The starting design was a 118-residue nanobody directed at a transcobalamin-like C-terminal domain-containing protein from Leptonema illini. All structures and effects described here were computed, and none has been confirmed by experiment.

Target sequence: MQPIRIILTGLIALTLLQCGKEPSAPQTSGEVTVEITGKTLTGTIVSGATLLETMDKLKAAGQIQFEASGTGEMTMVDSLNGQKNEGAGDTKRNWLYAHNGKLSPLGIGQLKLNPGDRITWCFVLWQDRESCK

Starting nanobody: QVQLQESGGGLVQAGGSLRLSCAASGYIFSITSMGWYRQAPGKEREFVAAIDVLGDTYYADSVKGRFTISRDNAKNTVYLQMNSLKPEDTAVYYCAAADFIRNRRPYWGQGTQVTVSS

The predicted pose of the binder on its target:
């Protein structure tokens, strides 16, 4: 039943098609993956949502626990699923995360996500940080 | 070891301006996010502004359009330009530095007092 409804051609946009549909594909919502020490979770986001917002949703859904200090754009993760950061020093493991395969220099309240993004949380020694992808 | 030293606070009349500076030492400044928080008497410390390692800026709603954060990596310094000051901006202002790669506790400065008189 796919009538070529002229209504859709209300798209008017007929000629606009030839303009390359420069308006981007709709990316107003979608999924991101959040992997924590080998376990993969899926979050639903609106494009541009922060990682903090995503983790808050996962926490509210009972899928993760985490504790943080600071607020908003300066939020720092203190513990994830009951495991606290061990602190400073070469023999201490701490939570780090990678965004699409690269360690992120941004706080979880600063990183904005797009559908299809992948987050990997790792609890590692600093010397092993490059294993967090 | 990171040390943060704020300066530029003081007494100013409402509608006036101040520029706060925070000089950082003992750290690779260009890989840290920098921020400003403030604490008024009897209130919790609240977020004011931040600038991340990519240069993107963030502001609390109460200061948007009046405050501007900037950084000068060559001088290891972050600035907070505060315009159109109101009495409710009166607080101790704290500089903060965060190394989110290492995800450790933030570093805090000692604070500088800003007092806005009616």
């Amino acid at each position: 039943m796919q009538p070529i409804r002229i209504i859709l051609t209300g798209l008017i946009a007929l000629t606009l098609l030839q303009c390359g549909k420069e308006p981007s594909a709709p990316q107003t919502s979608g999924e991101v993956t959040v992997e924590i020490t080998g376990k993969t979770l899926t979050g639903t986001i609106v494009s541009g949502a922060t990682l903090l917002e995503t983790m808050d949703k996962l926490k509210a859904a009972g899928q993760i626990q985490f504790e943080a200090s600071g607020t908003g754009e300066m939020t720092m993760v203190d513990s994830l699923n009951g495991q606290k950061n061990e602190g400073a020093g070469d023999t201490k493991r701490n939570w780090l995360y990678a965004h699409n395969g690269k360690l992120s220099p941004l706080g979880i309240g600063q990183l904005k996500l797009n559908p299809g993004d992948r987050i990997t949380w790792c609890f590692v020694l600093w010397q092993d940080r490059e294993s967090c992808k | 070891q990171v040390q943060l030293q704020e300066s530029g606070g003081g007494l100013v009349q409402a509608g006036g301006s101040l520029r706060l500076s925070c000089a950082a030492s003992g750290y690779i400044f260009s890989i840290t996010s920098m921020g400003w928080y403030r604490q008024a008497p009897g209130k919790e410390r609240e977020f004011v502004a931040a600038i991340d390692v990519l240069g993107d800026t963030y502001y609390a709603d109460s200061v948007k359009g009046r405050f501007t954060i900037s950084r000068d990596n060559a001088k290891n310094t972050v600035y907070l330009q505060m315009n159109s000051l109101k009495p409710e901006d009166t607080a101790v202002y704290y500089c903060a530095a965060a190394d989110f790669i290492r995800n450790r506790r933030p570093y805090w400065g000692q604070g500088t007092q800003v007092t806005v008189s009616s």

Residues are numbered sequentially along each chain rather than by an antibody scheme. The binder's CDR3 lay across the target, with Phe100 amid target Met74, Met76, Leu106, Gly107 and Gln110, and Asn103 hydrogen-bonded to the target backbone. CDR2 covered target Pro105 and Leu106, while framework residues Tyr37 and Phe47 met target Met74 and Glu73, respectively.

## Round 1

R102L/N103D, applied to this binder, yielded a much looser predicted complex. Binder Arg102 had rested on target Trp126, and Asn103 had bonded to the backbone of target Val77, Trp95 and Asn85. The variant could not be placed reliably. Aspartate lacks asparagine's side-chain hydrogen-bond donor, a possible cause, although either edit could have been responsible.

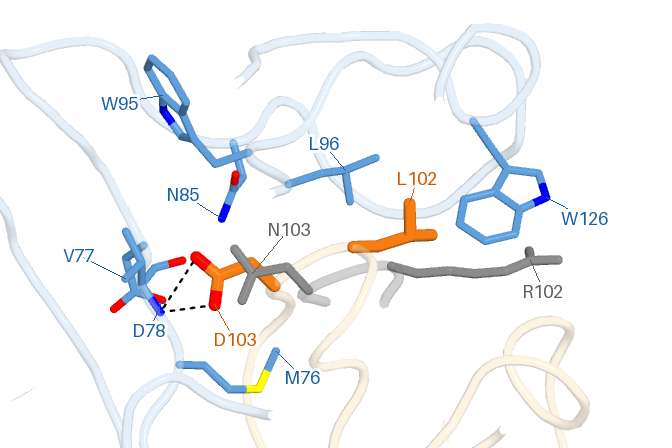
R102L/N103D near target Val77, Trp95 and Trp126, with old side chains in gray, new ones in orange and target residues in blue. These views use one predicted model apiece and draw its polar contacts as dashes; the text goes by what most predictions agree on, which may be fewer bonds.

## Round 2

Y58F/F100G/R104E sent predicted binding far below the running best. Binder Tyr58 had contacted target Glu73 and Gln110, and Arg104 had touched target Ala88. No dependable binding mode emerged. Glycine removed the Phe100 ring from a largely nonpolar patch, which plausibly mattered, but its effect was not isolated.

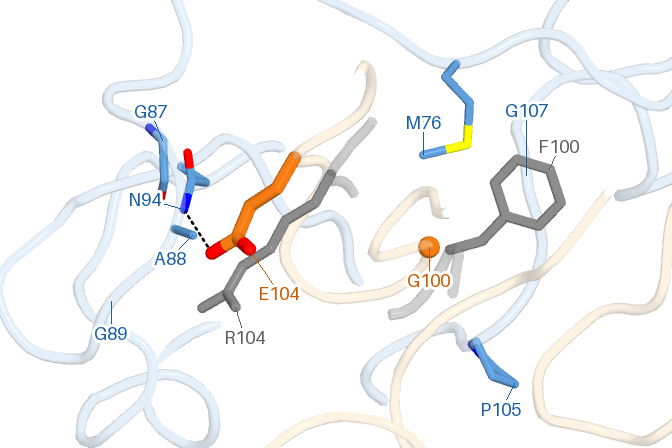
F100G/R104E beside target Met76, Ala88 and Gly107.

## Round 3

With the running best as the baseline, D52N sharply lowered predicted affinity. Binder Asp52, in CDR2, had lain against target Leu106, and this edit alone left the docking uncertain. That contact does not explain why exchanging a carboxylate for a similarly sized amide cost so much.

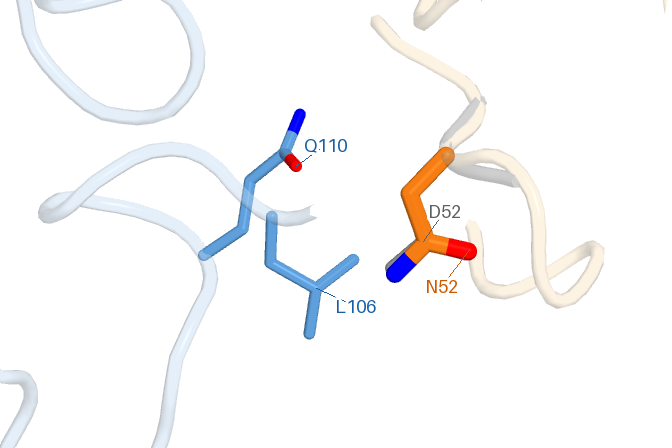
D52N, overlaid on the earlier design's pose, near target Leu106 and Gln110.

## Round 4

V53I/I101W/N103H yielded a much looser binder in the model. The nanobody shifted. At binder position 101, tryptophan kept the contacts with target Pro105 and Trp126 and bonded to the backbone of target Ser104, while Arg102 gained a salt bridge to target Asp90. However, His103 lost asparagine's backbone bonds, and positions 50, 53, 54 and 104 lost their packing. The gains apparently could not offset these losses.

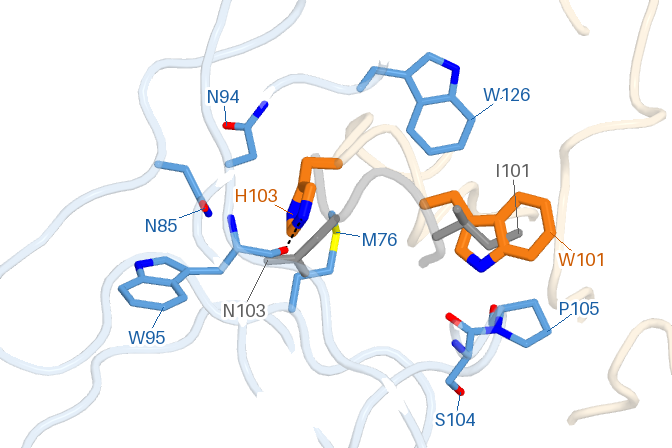
I101W/N103H with target Asn85, Trp95, Ser104, Pro105 and Trp126.

## Round 5

Y58M/D99L/R104F left computed binding far below the running best, with no reliable placement. Binder Asp99 had only grazed target Met76, and Arg104 had lain by target Ala88 in a polar, glycine-rich loop. That loop may offer phenylalanine little, although the Tyr58 ring was removed at the same time.

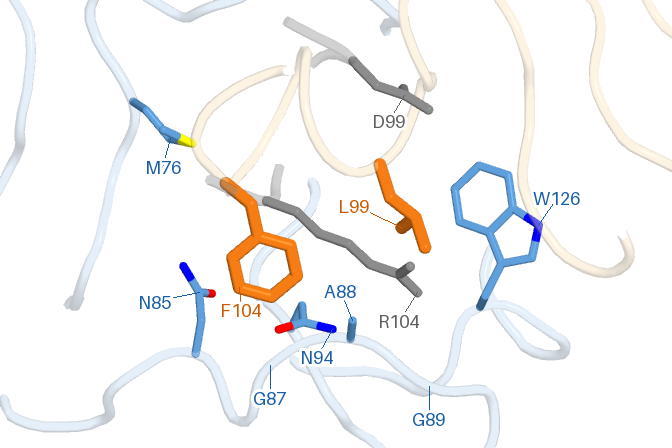
D99L/R104F near target Met76, Gly87, Ala88 and Gly89.

## Round 6

Against the running best, A50I/Y58N/R104Q lowered predicted affinity. Binder Ile50 reached target Glu73 as well as Met74, and Asn58 hydrogen-bonded to Glu73 but no longer reached target Gln110. Gln104 made only glancing contacts, and binder Phe47 lost Glu73. The new hydrogen bond seemingly did not repay the lost packing.

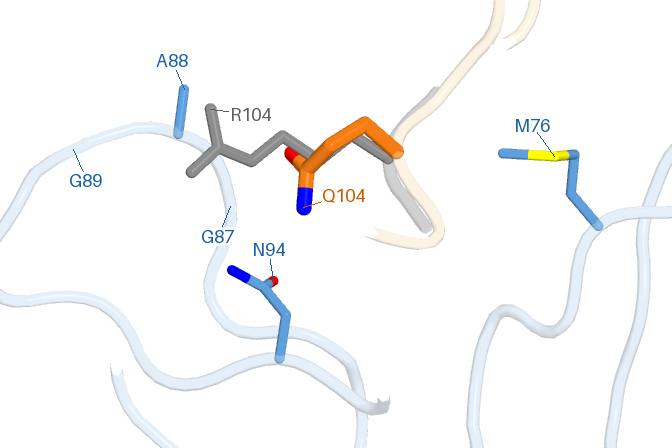
R104Q among target Met76, Gly87, Ala88 and Asn94.

## Round 7

Y58V/I101T produced a far weaker predicted complex, whose orientation was unresolved. Valine probably could not span target Glu73 and Gln110 as binder Tyr58 had, and threonine brought a hydroxyl to the nonpolar contact with target Pro105 and Trp126. The two effects could not be separated.

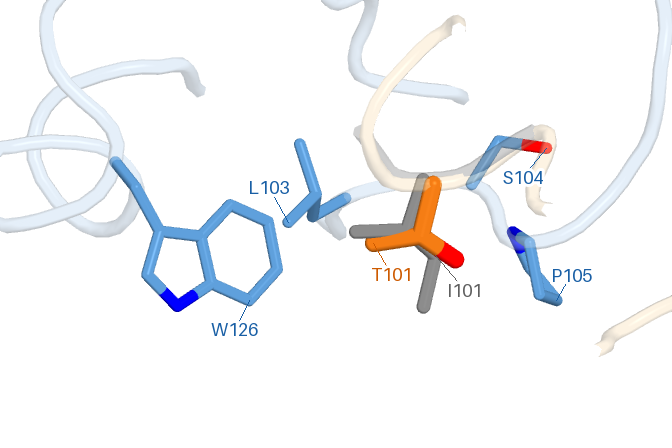
I101T beside target Pro105 and Trp126.

## Round 8

D52N/N103H put modelled binding far below the running best, and no trustworthy pose was found. Both edits altered contacting binder residues, one at target Leu106 and the other at the backbone of target Val77 and Trp95. Because D52N alone had done similar damage, the round revealed little about histidine.

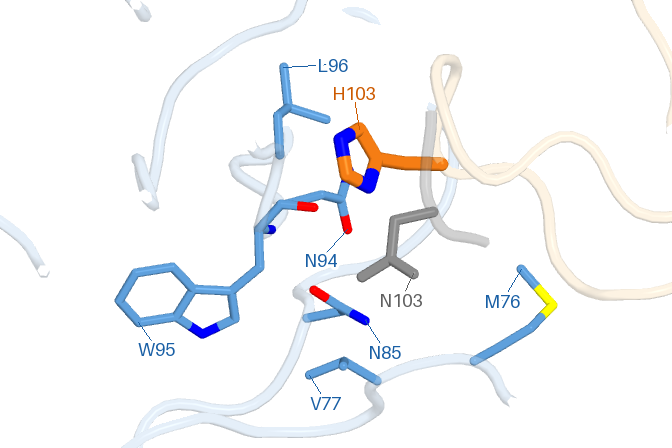
N103H, overlaid on the earlier design's pose, near target Val77, Asn85 and Trp95.

## Round 9

Relative to the running best, S33W greatly lowered computed affinity. Binder Ser33, in CDR1, had hydrogen-bonded to target Gln110. The variant had no settled placement, suggesting that the bulky indole crowded a site suited to a small polar group.

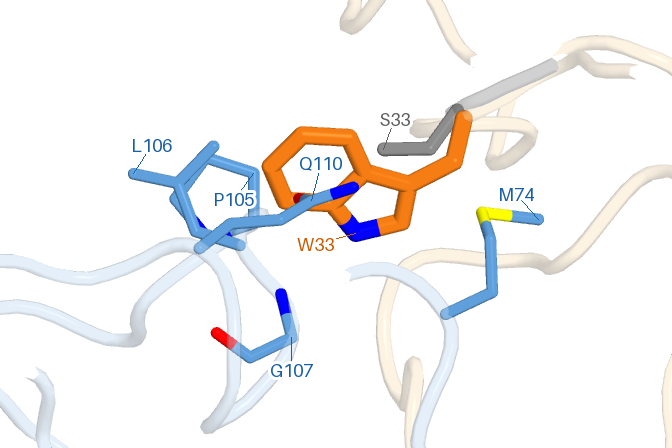
S33W, overlaid on the earlier design's pose, near target Met74, Leu106 and Gln110.

## Round 10

A50Y/R104S yielded a much looser predicted binder that could not be docked with confidence. Binder Ala50 had sat directly against target Met74, where a tyrosine ring may not fit. Serine may also have been too short to preserve the contact of Arg104 with target Ala88.

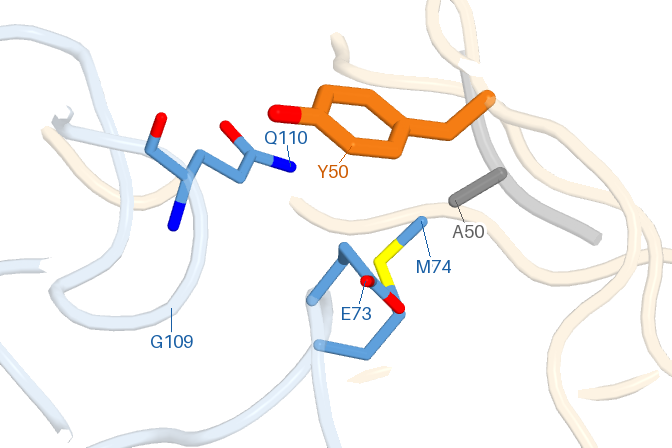
A50Y beside target Glu73, Met74 and Gln110.

## Round 11

L54Y/I101L/R105E raised predicted binding above the running best and was carried forward. Binder Tyr54 covered target Pro105 as well as Leu106, and Leu101 retained the contacts with target Pro105 and Trp126. Glu105, like the arginine before it, only brushed target Met76, and binder Pro106 loosened from that residue. Aromatic rings stack well on proline, making Tyr54 a plausible but unproven contributor.

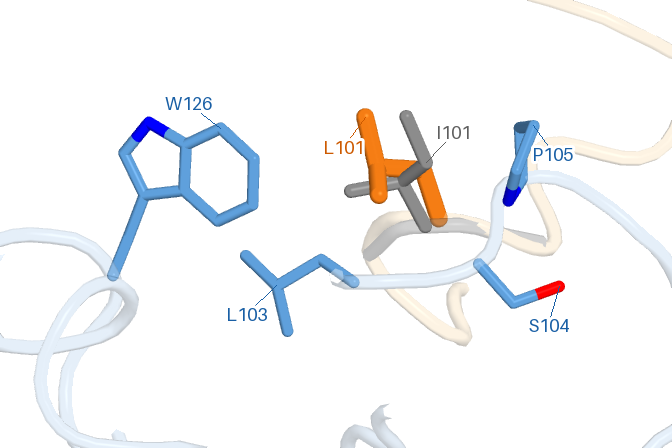
I101L against target Pro105 and Trp126.

## Round 12

With the new running best as the baseline, F100Q/N103M sharply lowered predicted affinity. The binder adopted a different pose. Gln100 left the patch around target Met74 and Leu106 to bond with the backbone of target Tyr97 and Ser104, and Met103 held no lasting contact. Losing both the ring and the asparagine amide probably removed what had positioned CDR3.

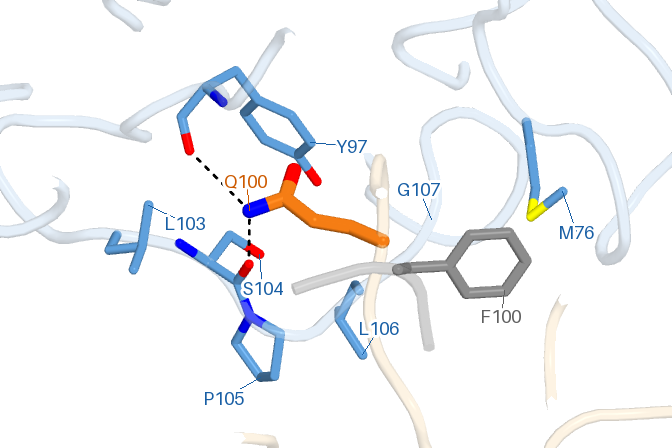
F100Q with target Met76, Tyr97, Ser104 and Leu106.

## Round 13

Y58R/L101H yielded a much looser modelled complex. Binder Arg58 formed a salt bridge with target Glu73 and bonded to the backbone of target Gln110, but approached the like-charged target Lys112. His101 kept leucine's partners and added target Leu103. Charge repulsion, or a polar imidazole on a nonpolar surface, may have outweighed the added contacts.

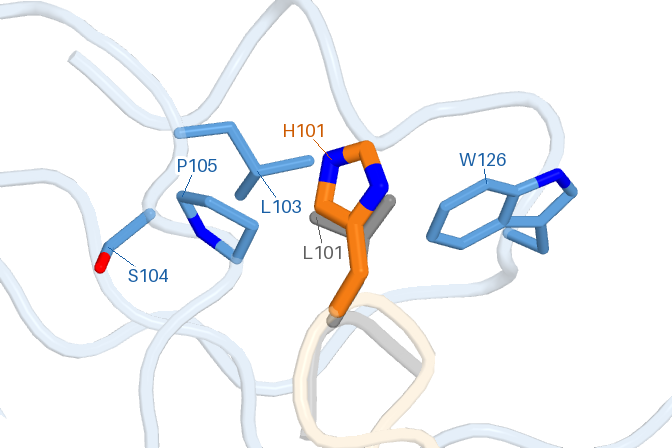
L101H near target Leu103, Pro105 and Trp126.

## Round 14

P106A lifted predicted binding above the running best and was retained. In the binder's CDR3, Ala106 packed against target Met76, which proline had only skimmed. Binder Tyr37 gained a hydrogen bond to the backbone of target Thr71, and the Asn103 backbone regained its bond to target Asn85. Removing proline's backbone constraint may have let the loop settle.

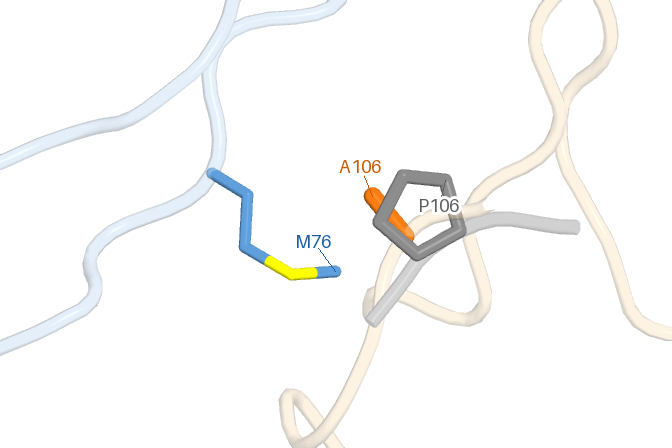
P106A beside target Met76.

## Round 15

Against the running best, F100Y/L101H greatly lowered computed affinity. Binder Tyr100 kept most of phenylalanine's contacts and bonded to the backbone of target Met74, while His101 again met target Leu103, Pro105 and Trp126. The contacts give no clear explanation, though burying polar groups in both nonpolar sites may have been costly.

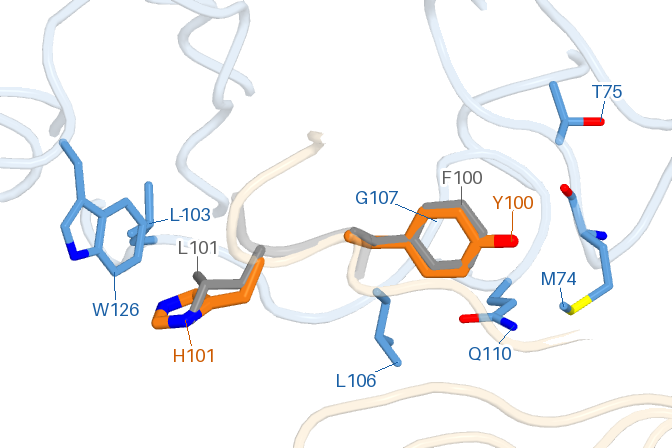
F100Y/L101H with target Met74, Leu106, Gln110 and Trp126.

## Round 16

D56S/A106Y yielded a tighter predicted binder and was kept. Binder position 56 had no stable target contact before or after. Tyr106 extended beyond target Met76 to Ser69, Gly70 and Met74, and bonded to the Met74 backbone. CDR3 rearranged its contacts: Asn103 gave up its bonds to target Val77 and Asn85, the Arg102 backbone bonded to target Asn94, and Arg104 reached target Met76. Tyrosine's broader coverage probably helped, although D56S was not tested separately.

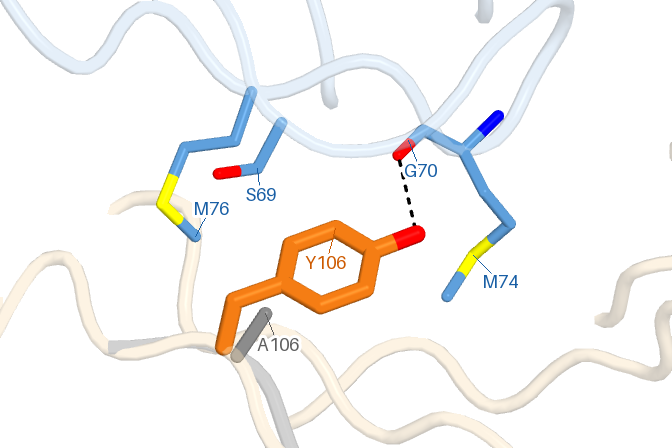
A106Y with target Ser69, Gly70, Met74 and Met76.

## What the predictions favored

The best design overall carried L54Y/D56S/I101L/R105E/P106Y. It had a confidently modelled interface and was predicted to bind far better than the start.

Final nanobody: QVQLQESGGGLVQAGGSLRLSCAASGYIFSITSMGWYRQAPGKEREFVAAIDVYGSTYYADSVKGRFTISRDNAKNTVYLQMNSLKPEDTAVYYCAAADFLRNREYYWGQGTQVTVSS

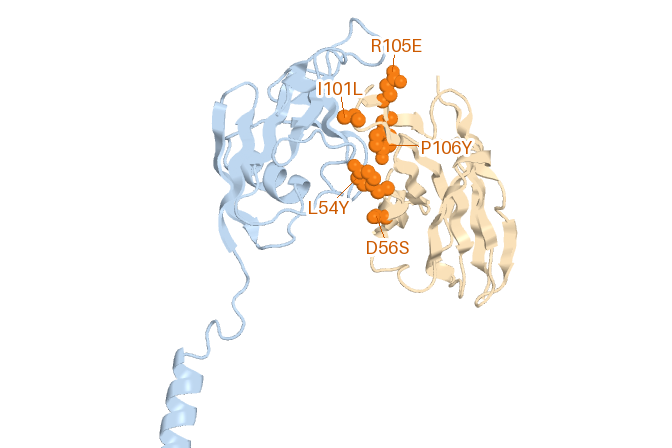
The whole final complex, with the target in pale blue, the binder in pale orange and side chains that differ from the start as orange spheres.

The predictions favored nonpolar coverage of two target regions. Around target Met74 and Met76, the binder did best with phenylalanine at 100, a small alanine at 50 and tyrosine at 106, where even alanine outperformed proline. Around target Pro105, Leu106 and Trp126, it did best with tyrosine at 54 and aliphatic residues at 53 and 101.

On the binder, the predictions also favored keeping Ser33 for its bond to target Gln110, Asp52 beside target Leu106, and Tyr58 across target Glu73 and Gln110. Arg102, Asn103 and Arg104 suited the polar surface around target Asn85, Asp90 and Asn94, with Arg102 finally forming a salt bridge to Asp90, although Asn103's original bonds were not all required.

The clearest things to avoid were tryptophan at binder position 33 and asparagine at 52. Replacing Tyr58 or Phe100, or placing polar residues at 101, also fared poorly, but only alongside other edits. Extra hydrogen bonds and salt bridges did not by themselves ensure better predicted binding.